# Fitting an antibody to Complexin-2

A methionine on a helix of Complexin-2, our target, lies against both chains of the starting antibody Fv. Every structure and binding effect described here is a computational prediction, not a measurement.

Target sequence: MSNVRFDELELMLMAMFEQPTLKETIQMLTEVQPLVAEDAEMAALVQQTIPKMQQLNEQQFKGLELEWYRPEETEGKNVK

Starting design: VH: QITLKESGPTLVKPTQTLTLTCTFSGFSSTTKVPVDSWIRQPPGKALEWLASILWDDGKFYNPSLKSRLTVTKDTSKNQVVLTMTNMDPVDTATYYCARLGLGNRYYWGQGTLVTVSS VL: DIQMTQSPSSLSTSVGDRVTITCRASQDINYYLAWYQQKPGKAPKLLIYDADKLSSGVASRFSGSGSGTDFTFTISSLQPEDVATYFCQQTRRYPRTFGQGTKLEIK

The predicted pose of the binder on its target:
């Protein structure tokens, strides 16, 4: 049982790159890592988040309810 | 030293549009991960979150005010801008900007009082 | 929207006393709860995040506990500089919502 906690920026990062499964989401972040290497803070966020996600199982990952951390740019507007 | 500074008018008339700018100082020029927010506090009342903008330009708005709010950012100027339309005397409040950075470091501006009256 | 209810609304106590303030969320927010200190005319200052984690540079006399819907903020030994309003904020969901505050005074 993992007791790892995620902070707000980590949850937002995971929500941004969320895939259908934990494994696929970790893979997506791993593929993003070299693309953000010149952004020191984004690189650090990705680097600290991946090892924490590796401590989860799929049930714990779904329990994060990442949909609440995705931007709502179209929510509340009547344009879709 | 890291600072946030709200700027804009301190007095607006009802129905006018308020534009506030938050300018960030003391952050690295490569700081691009933050979540920036606008929060207001009417005199003697609780804080009310208005909007947030993420590093990738994703946005969240308070649903009770969403039709009146626009938040944008210009990372090259280290600025975040809030626009709030159709101001009313009940919108009189101190307006704060805030930044959440890595390590759960949360920074607040000093606030600017905006009074809405004729 | 998640409503945050604080108790008490005000508190007057002596230097050196233990202070306890509670915050209740209208629905389960896990540990996504922050505590702030606000002095008159000043911006809020983050003291505690994630229910029980001390923010950087914050004195160790401040602490938090709880999860789910019931949360407690504690000052272990009140100091004169701790006169302020204290409030919680849930960070589980948008819209972010705040407690109404607890005004802390010294006798």
């Amino acid at each position: 049982m993992s007791n790892v906690r995620f902070d707000e920026l980590e949850l937002m990062l995971m929500a941004m790159f969320e895939q259908p499964t934990l494994k696929e989401t970790i893979q997506m972040l791993t593929e993003v890592q070299p693309l953000v290497a010149e952004d020191a803070e984004m690189a650090a966020l990705v680097q600290q988040t991946i090892p924490k996600m590796q401590q989860l199982n799929e049930q714990q990952f779904k329990g994060l309810e990442l949909e609440w951390y995705r931007p709502e740019e179209t929510e509340g507007k009547n344009v879709k | 030293q890291i600072t946030l500074k709200e700027s804009g008018p301190t007095l607006v008339k009802p129905t006018q549009t308020l534009t506030l700018t938050c300018t960030f100082s003391g952050f690295s020029s490569t700081t691009k991960v933050p979540v920036d927010s606008w929060i207001r506090q009417p005199p003697g009342k609780a804080l009310e979150w208005l909007a947030s903008i993420l590093w990738d330009d994703g946005k969240f708005y308070n649903p009770s005010l969403k039709s009146r709010l626009t938040v944008t950012k210009d990372t090259s100027k280290n600025q975040v801008v809030l626009t709030m339309t159709n101001m009313d005397p009940v919108d009189t409040a101190t307006y704060y900007c805030a930044r959440l950075g890595l390590g759960n470091r949360y920074y607040w501006g000093q606030g600017t009082l905006v009074t809405v009256s004729s | 929207d998640i409503q945050m209810t604080q108790s008490p609304s005000s508190l007057s106590t002596s230097v050196g006393d233990r202070v306890t303030i509670t915050c209740r969320a209208s629905q389960d927010i896990n540990y996504y709860l922050a505590w702030y200190q606000q002095k008159p005319g000043k911006a809020p200052k983050l003291l505690i995040y994630d229910a029980d984690k001390l923010s950087s540079g914050v004195a160790s006399r401040f602490s938090g506990s709880g999860s789910g819907t019931d949360f407690t903020f504690t000052i272990s030994s009140l100091q004169p500089e701790d006169v302020a309003t204290y409030f919680c904020q849930q960070t589980r969901r948008y819209p972010r919502t705040f407690g109404q505050g607890t005004k802390l005074e010294i006798k």

That methionine is M12. Antibody residues are marked heavy or light, and all others belong to the target. Numbering runs sequentially along each chain. Each variant is built on the best design so far, the baseline, and compared with it.

## 1. Heavy T30→S

Heavy T30, in CDR-H1, only grazes D39. True or false: serine here would boost affinity?

False; predicted affinity stays level, and the baseline stands. Serine makes no lasting contact, so the missing methyl group probably contributes little.

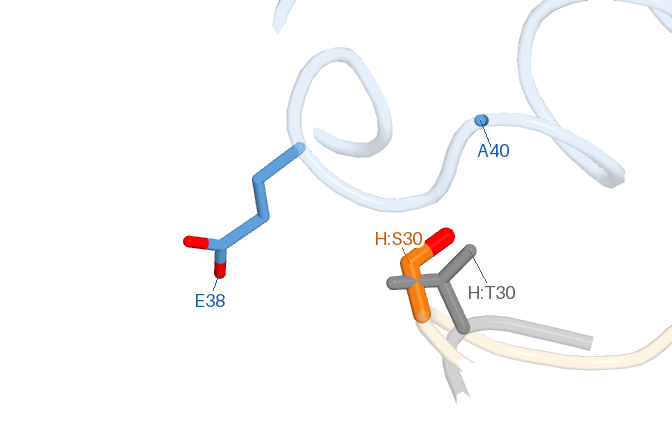
Heavy T30→S near E38 and A40, with the old side chain gray, the new one orange and target residues blue. Throughout, dashed lines are the polar contacts of just the one model drawn; a bond that most other predictions lack is treated as absent in the text.

## 2. Light R93→M

Light R93, in CDR-L3, forms a salt bridge with E65 and rests against W68. If it became methionine, would binding suffer?

No, predicted binding holds steady, and we keep the baseline. Methionine retains the W68 contact, and a backbone hydrogen bond appears between heavy K59 and E73. The salt bridge seems dispensable, or its loss is offset.

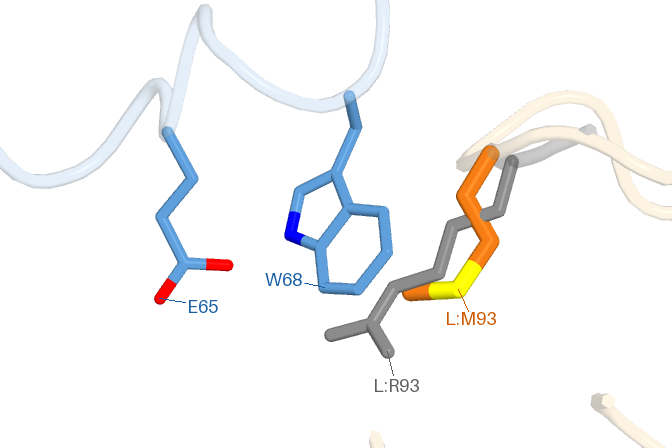
Light R93→M beside E65 and W68.

## 3. Heavy L102→R

Heavy L102, in CDR-H3, lies against E41 and L45. Is it correct to say that an arginine variant outperforms the baseline?

Correct; it is predicted to bind better and becomes the baseline. Arginine stretches along A44, L45 and Q48, forming a salt bridge with E41 and a hydrogen bond with Q48. Its long stem and charged tip plausibly suit this partly greasy, partly polar helix.

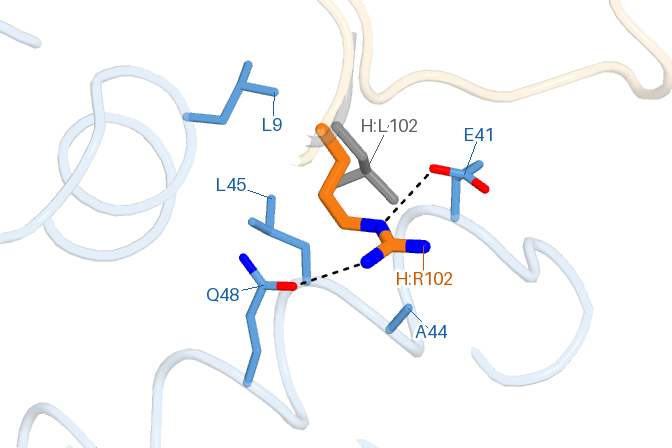
Heavy L102→R with E41, A44, L45 and Q48.

## 4. Heavy F60→L / light R93→L

Heavy F60, in CDR-H2, covers Y69, R70 and P71, while light R93 engages E65 and W68. True or false: leucine at both would boost affinity?

False; predicted affinity falls sharply. Heavy L60 reaches only P71, and light L93 only W68. Since variant 2 tolerates losing the salt bridge, the missing aromatic ring is the likelier cause, though it is not tested alone.

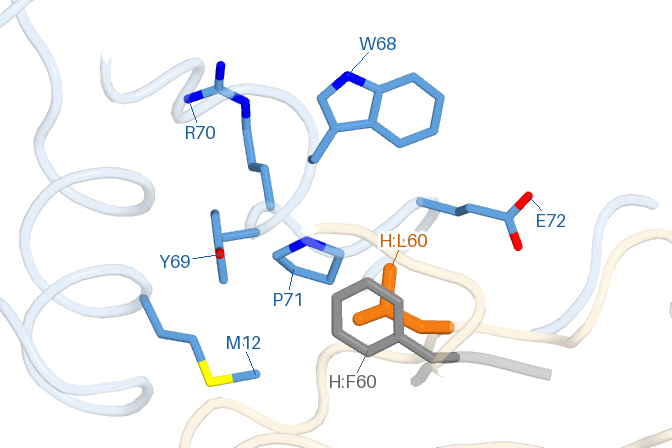
Heavy F60→L beside Y69, R70 and P71.

## 5. Heavy K32→T / L54→Y / D56→N / G58→N

Heavy K32 makes a backbone hydrogen bond to D39. In CDR-H2, heavy L54 touches M12 and P71, heavy D56 has no stable partner, and heavy G58 skims P71 and E73. With these substitutions, would binding suffer?

No, predicted binding actually improves, and all four are carried forward. Heavy T32 hydrogen-bonds to D39. Heavy Y54, N56 and N58 gather around M12, also reaching Y69, M16 and P71 respectively. Enclosing the methionine may explain the gain, but no single substitution can claim it.

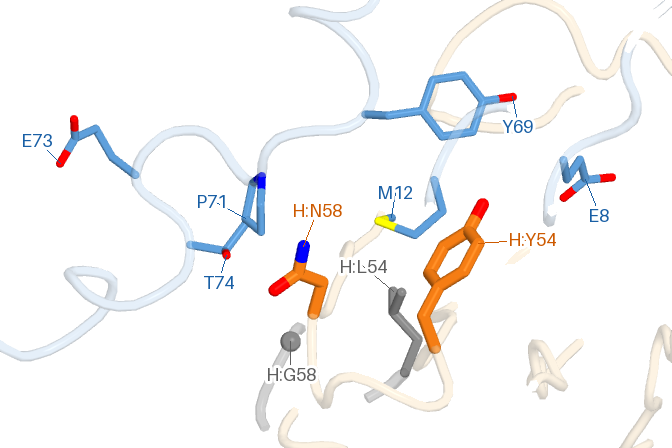
Heavy L54→Y / G58→N with M12, Y69 and P71.

## 6. Heavy Y54→I / F60→Y / R102→H / light Y32→W

Heavy Y54 and F60 both touch M12 and Y69, heavy R102 spans E41 to Q48, and light Y32 meets L11 and the F6 backbone. Is it correct that this variant outperforms the baseline?

Incorrect; its modelled binding is far weaker. Heavy I54 loses Y69 and heavy H102 keeps only Q48, whereas heavy Y60 and light W32 retain their partners. The shortened side chains may therefore be responsible.

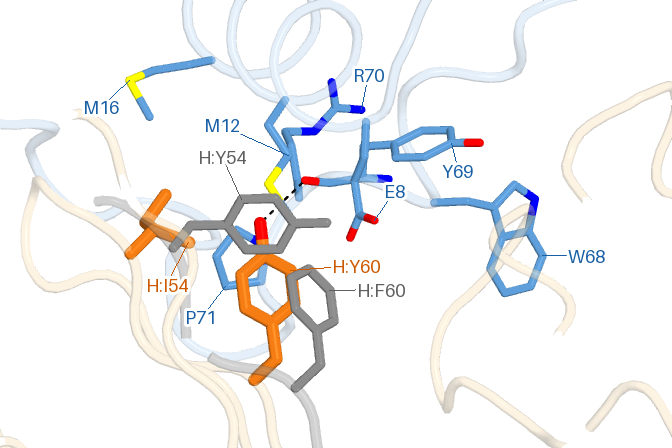
Heavy F60→Y / Y54→I near M12, Y69, R70 and P71.

## 7. Heavy R102→L

Heavy R102 bonds with E41 and Q48 and lies along A44 and L45. True or false: restoring leucine would boost affinity?

False; computed affinity stays level, and arginine remains. Leucine sits against E41 and L45, while the backbones of heavy T32 and V33 gain hydrogen bonds to E41. These may compensate, so arginine's earlier advantage seems to depend on its surroundings.

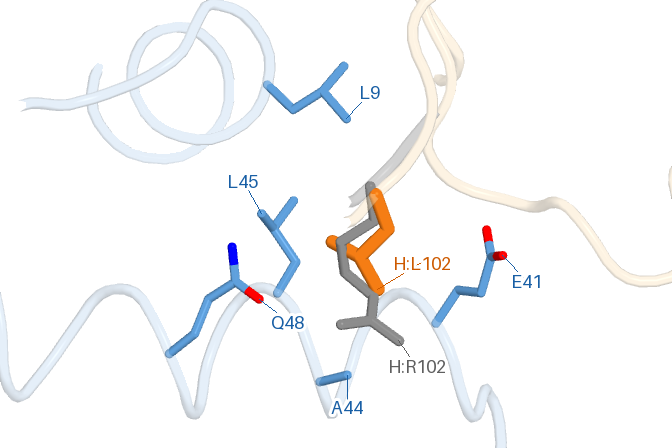
Heavy R102→L beside E41, L45 and Q48.

## 8. Heavy T30→S / W55→F / N56→D / R102→L

Heavy W55 nestles among L9, M12, L13, M16 and L45, and heavy N56 touches M12 and M16. Heavy T30 has no steady partner, and heavy R102 spans E41 to Q48. Would changing them all hurt binding?

Yes, predicted binding suffers greatly. Heavy F55 reaches only L9, M16 and M42, and heavy D56 loses M12. The other two substitutions are neutral alone, which points toward a smaller ring and an added charge at this hydrophobic patch.

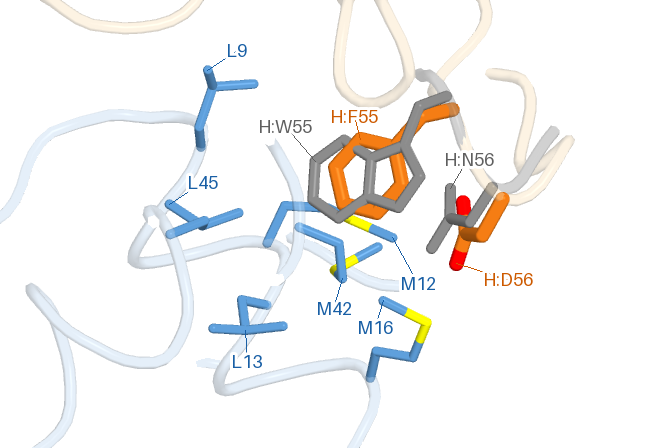
Heavy W55→F / N56→D among L9, M12, L13 and M16.

## 9. Heavy T32→K / V33→L / P34→S / Y54→L

Heavy T32 bonds to D39, heavy V33 touches E41, M42 and L45, heavy P34 grazes L9, and heavy Y54 meets M12 and Y69. Is it correct that this variant beats the baseline?

Incorrect; it is predicted to underperform. Heavy L33 and S34 keep their neighbours, but heavy K32 trades D39 for E41, and heavy L54 loses Y69. Heavy W55 also parts from L13 and L45, suggesting looser hydrophobic packing.

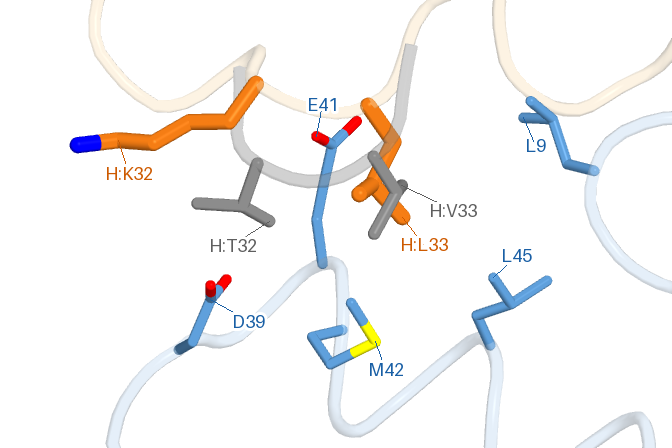
Heavy V33→L / T32→K near D39, E41 and M42.

## 10. Heavy V35→Y / R102→Y

Heavy V35, in CDR-H1, rests on L9, and heavy R102 bonds with E41 and Q48. True or false: two tyrosines would boost affinity?

False; predicted affinity goes down. Heavy Y35 leaves L9 to hydrogen-bond with E8, and heavy Y102 follows the helix without a salt bridge. Variant 7 tolerates losing that bridge, so bulk at heavy position 35 is a plausible cause.

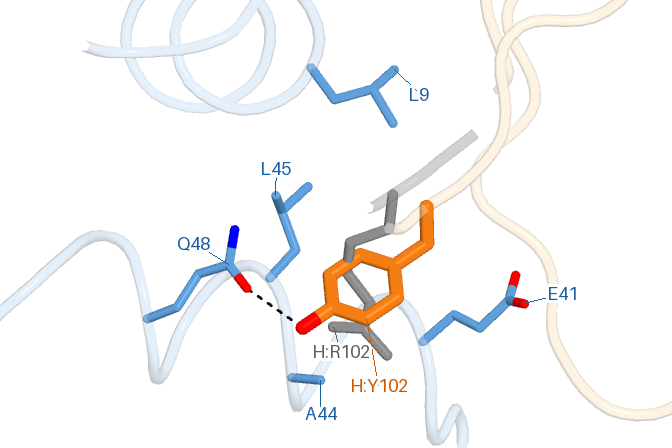
Heavy R102→Y along E41, A44, L45 and Q48.

## 11. Heavy N56→Y

Heavy N56 sits against M12 and M16. If it became tyrosine, would binding suffer?

Yes, modelled binding weakens. Tyrosine leaves both methionines and merely brushes F17 and V36. Nearby, heavy Y54 loses Y69 and heavy N58 loses M12. The ring is probably too large for this spot.

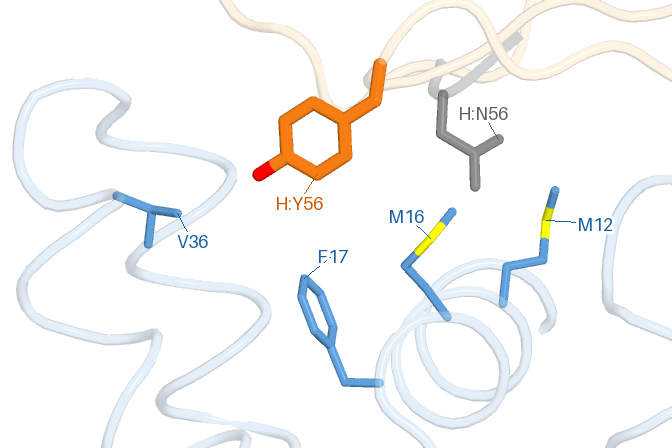
Heavy N56→Y with M12, M16, F17 and V36.

## 12. Heavy N58→M / R102→K

Heavy N58 touches M12 and P71, and heavy R102 runs from E41 to Q48. Is it correct that methionine and lysine here outperform the baseline?

Incorrect; predicted binding is much worse. Methionine keeps the same partners, while lysine pairs with E41 but loses A44, L45 and Q48. Heavy Y54 also loses Y69, and heavy W55 loses L13. Preserving charge apparently cannot make up for the lost packing.

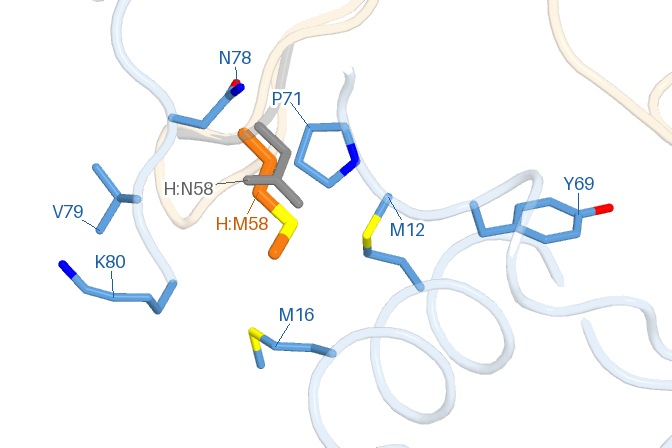
Heavy N58→M near M12, M16 and P71.

## 13. Heavy R102→K / light R96→K

Heavy R102 forms a salt bridge with E41, as light R96 in CDR-L3 does with E8. True or false: two lysines would boost affinity?

False; computed affinity drops. Light K96 keeps its bridge, but heavy K102 has no lasting hold on the target. That detachment may be the cost, though the light substitution could contribute.

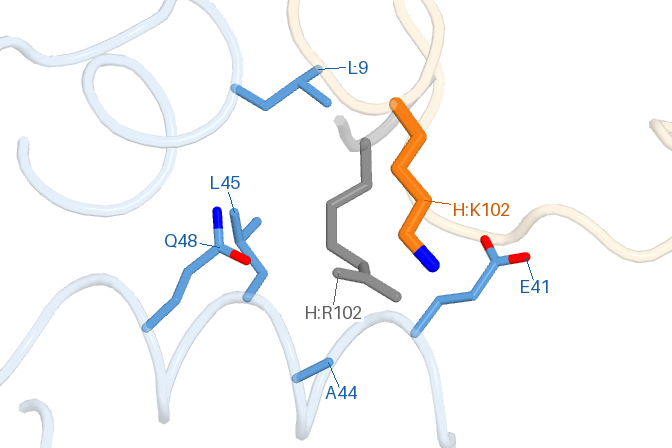
Heavy R102→K with E41, L45 and Q48.

## 14. Heavy P34→T / R105→N

Heavy P34 only skims L9, and heavy R105, in CDR-H3, has no stable target contact. If both changed, would binding suffer?

No, predicted binding improves, and this becomes the baseline. Neither new side chain gains a partner, so their own contacts do not explain it. Replacing proline may let CDR-H1 settle differently: the backbones of heavy T32 and V33 now bond to E41, and heavy V33 trades L45 for L9. Meanwhile, heavy R102 loses its salt bridge and L45.

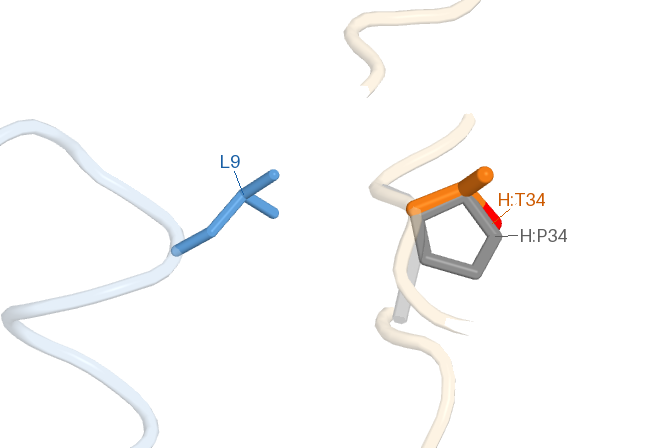
Heavy P34→T beside L9.

## 15. Heavy V35→F / R102→K / light R93→I / Y94→K

Heavy V35 touches L9, and heavy R102 meets E41, A44 and Q48. Light R93 engages E65 and W68, and light Y94 grazes E8 and W68. Is it correct that this variant outperforms the baseline?

Incorrect; its predicted binding is far poorer. Heavy F35 leaves L9 for E8, heavy K102 keeps only E41, light I93 loses E65, and light K94 finds no steady partner. The heavy substitutions echo variants 10, 12 and 13, making them suspects, though neither is isolated.

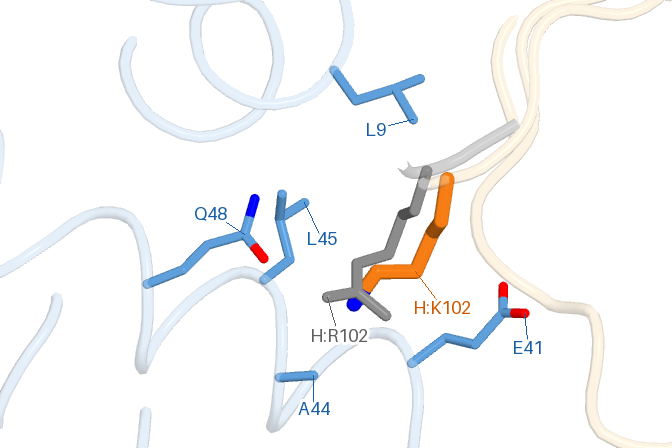
Heavy R102→K near E41, A44 and Q48.

## 16. Heavy T31→V / L100→I

Heavy T31 brushes E41, and heavy L100, in CDR-H3, lies against E8. True or false: these substitutions would boost affinity?

False; predicted affinity stays level, and the baseline stands. Valine still brushes E41, isoleucine skims E8 and L9, and heavy Y54 gains a hydrogen bond to E8. These similarly sized replacements probably disturb little.

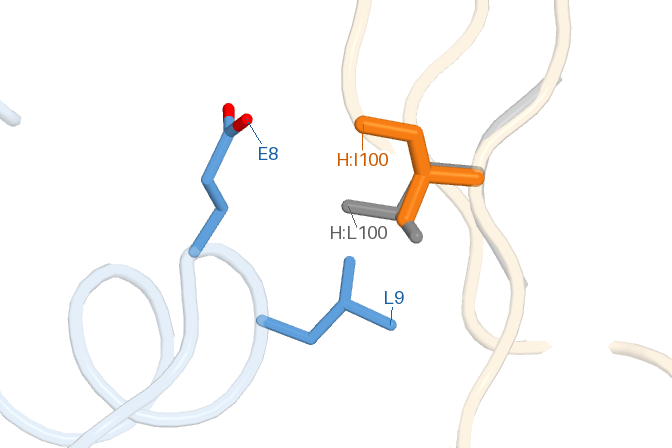
Heavy L100→I beside E8 and L9.

## 17. Light Y94→G

Light Y94 makes only glancing contact with E8 and W68. If its side chain were removed, would binding suffer?

No, modelled binding holds steady, and we keep the baseline. Glycine just grazes W68, suggesting that the ring adds little here.

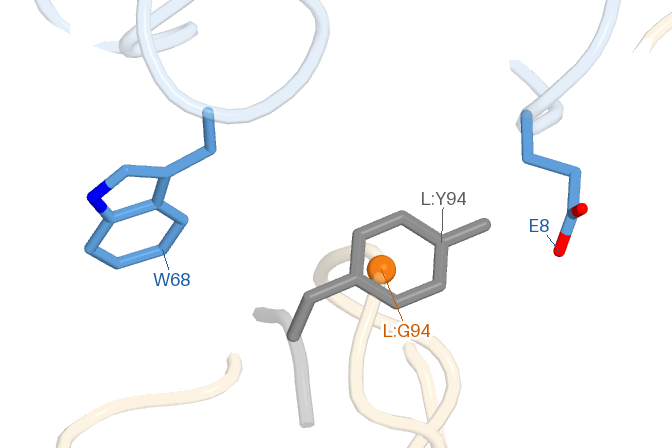
Light Y94→G with E8 and W68.

## What this target wants from a binder

The best design is variant 14, predicted to bind far better than the start. It carries heavy K32→T / P34→T / L54→Y / D56→N / G58→N / L102→R / R105→N, with the light chain unchanged.

Final design: VH: QITLKESGPTLVKPTQTLTLTCTFSGFSSTTTVTVDSWIRQPPGKALEWLASIYWNDNKFYNPSLKSRLTVTKDTSKNQVVLTMTNMDPVDTATYYCARLGRGNNYYWGQGTLVTVSS VL: DIQMTQSPSSLSTSVGDRVTITCRASQDINYYLAWYQQKPGKAPKLLIYDADKLSSGVASRFSGSGSGTDFTFTISSLQPEDVATYFCQQTRRYPRTFGQGTKLEIK

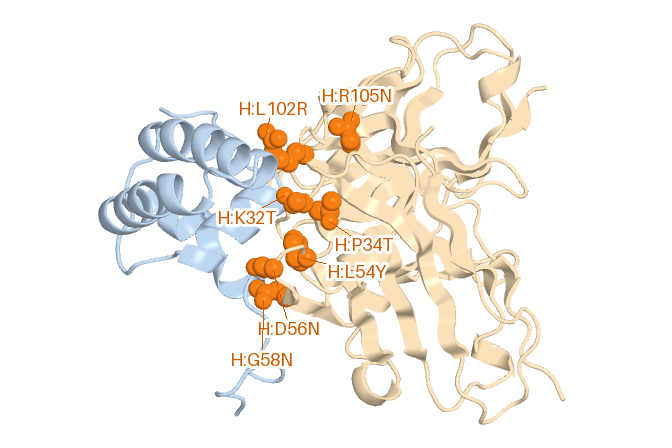
The final complex, with the target pale blue, the binder pale orange and side chains that differ from the start as orange spheres.

The predictions favor aromatic cover around M12: heavy W55 among the leucines and methionines, with heavy Y54 and F60 reaching to Y69. Compact, neutral asparagines at heavy positions 56 and 58 complete the enclosure.

Along the E41 helix, they favor backbone hydrogen bonds from heavy T32 and V33, plus arginine at heavy position 102, although leucine matches it in one setting. Light Y31 and Y32 hold the F6 backbone, and light D52, R92 and R96 pair with R5, E65 and E8 respectively, but none is tested alone. Light positions 93 and 94 appear more forgiving.

The predictions argue most directly against tyrosine at heavy position 56. On the less certain evidence of combined substitutions, they also discourage shrinking the CDR-H2 aromatics, placing a ring at heavy position 35, or using lysine at heavy position 102.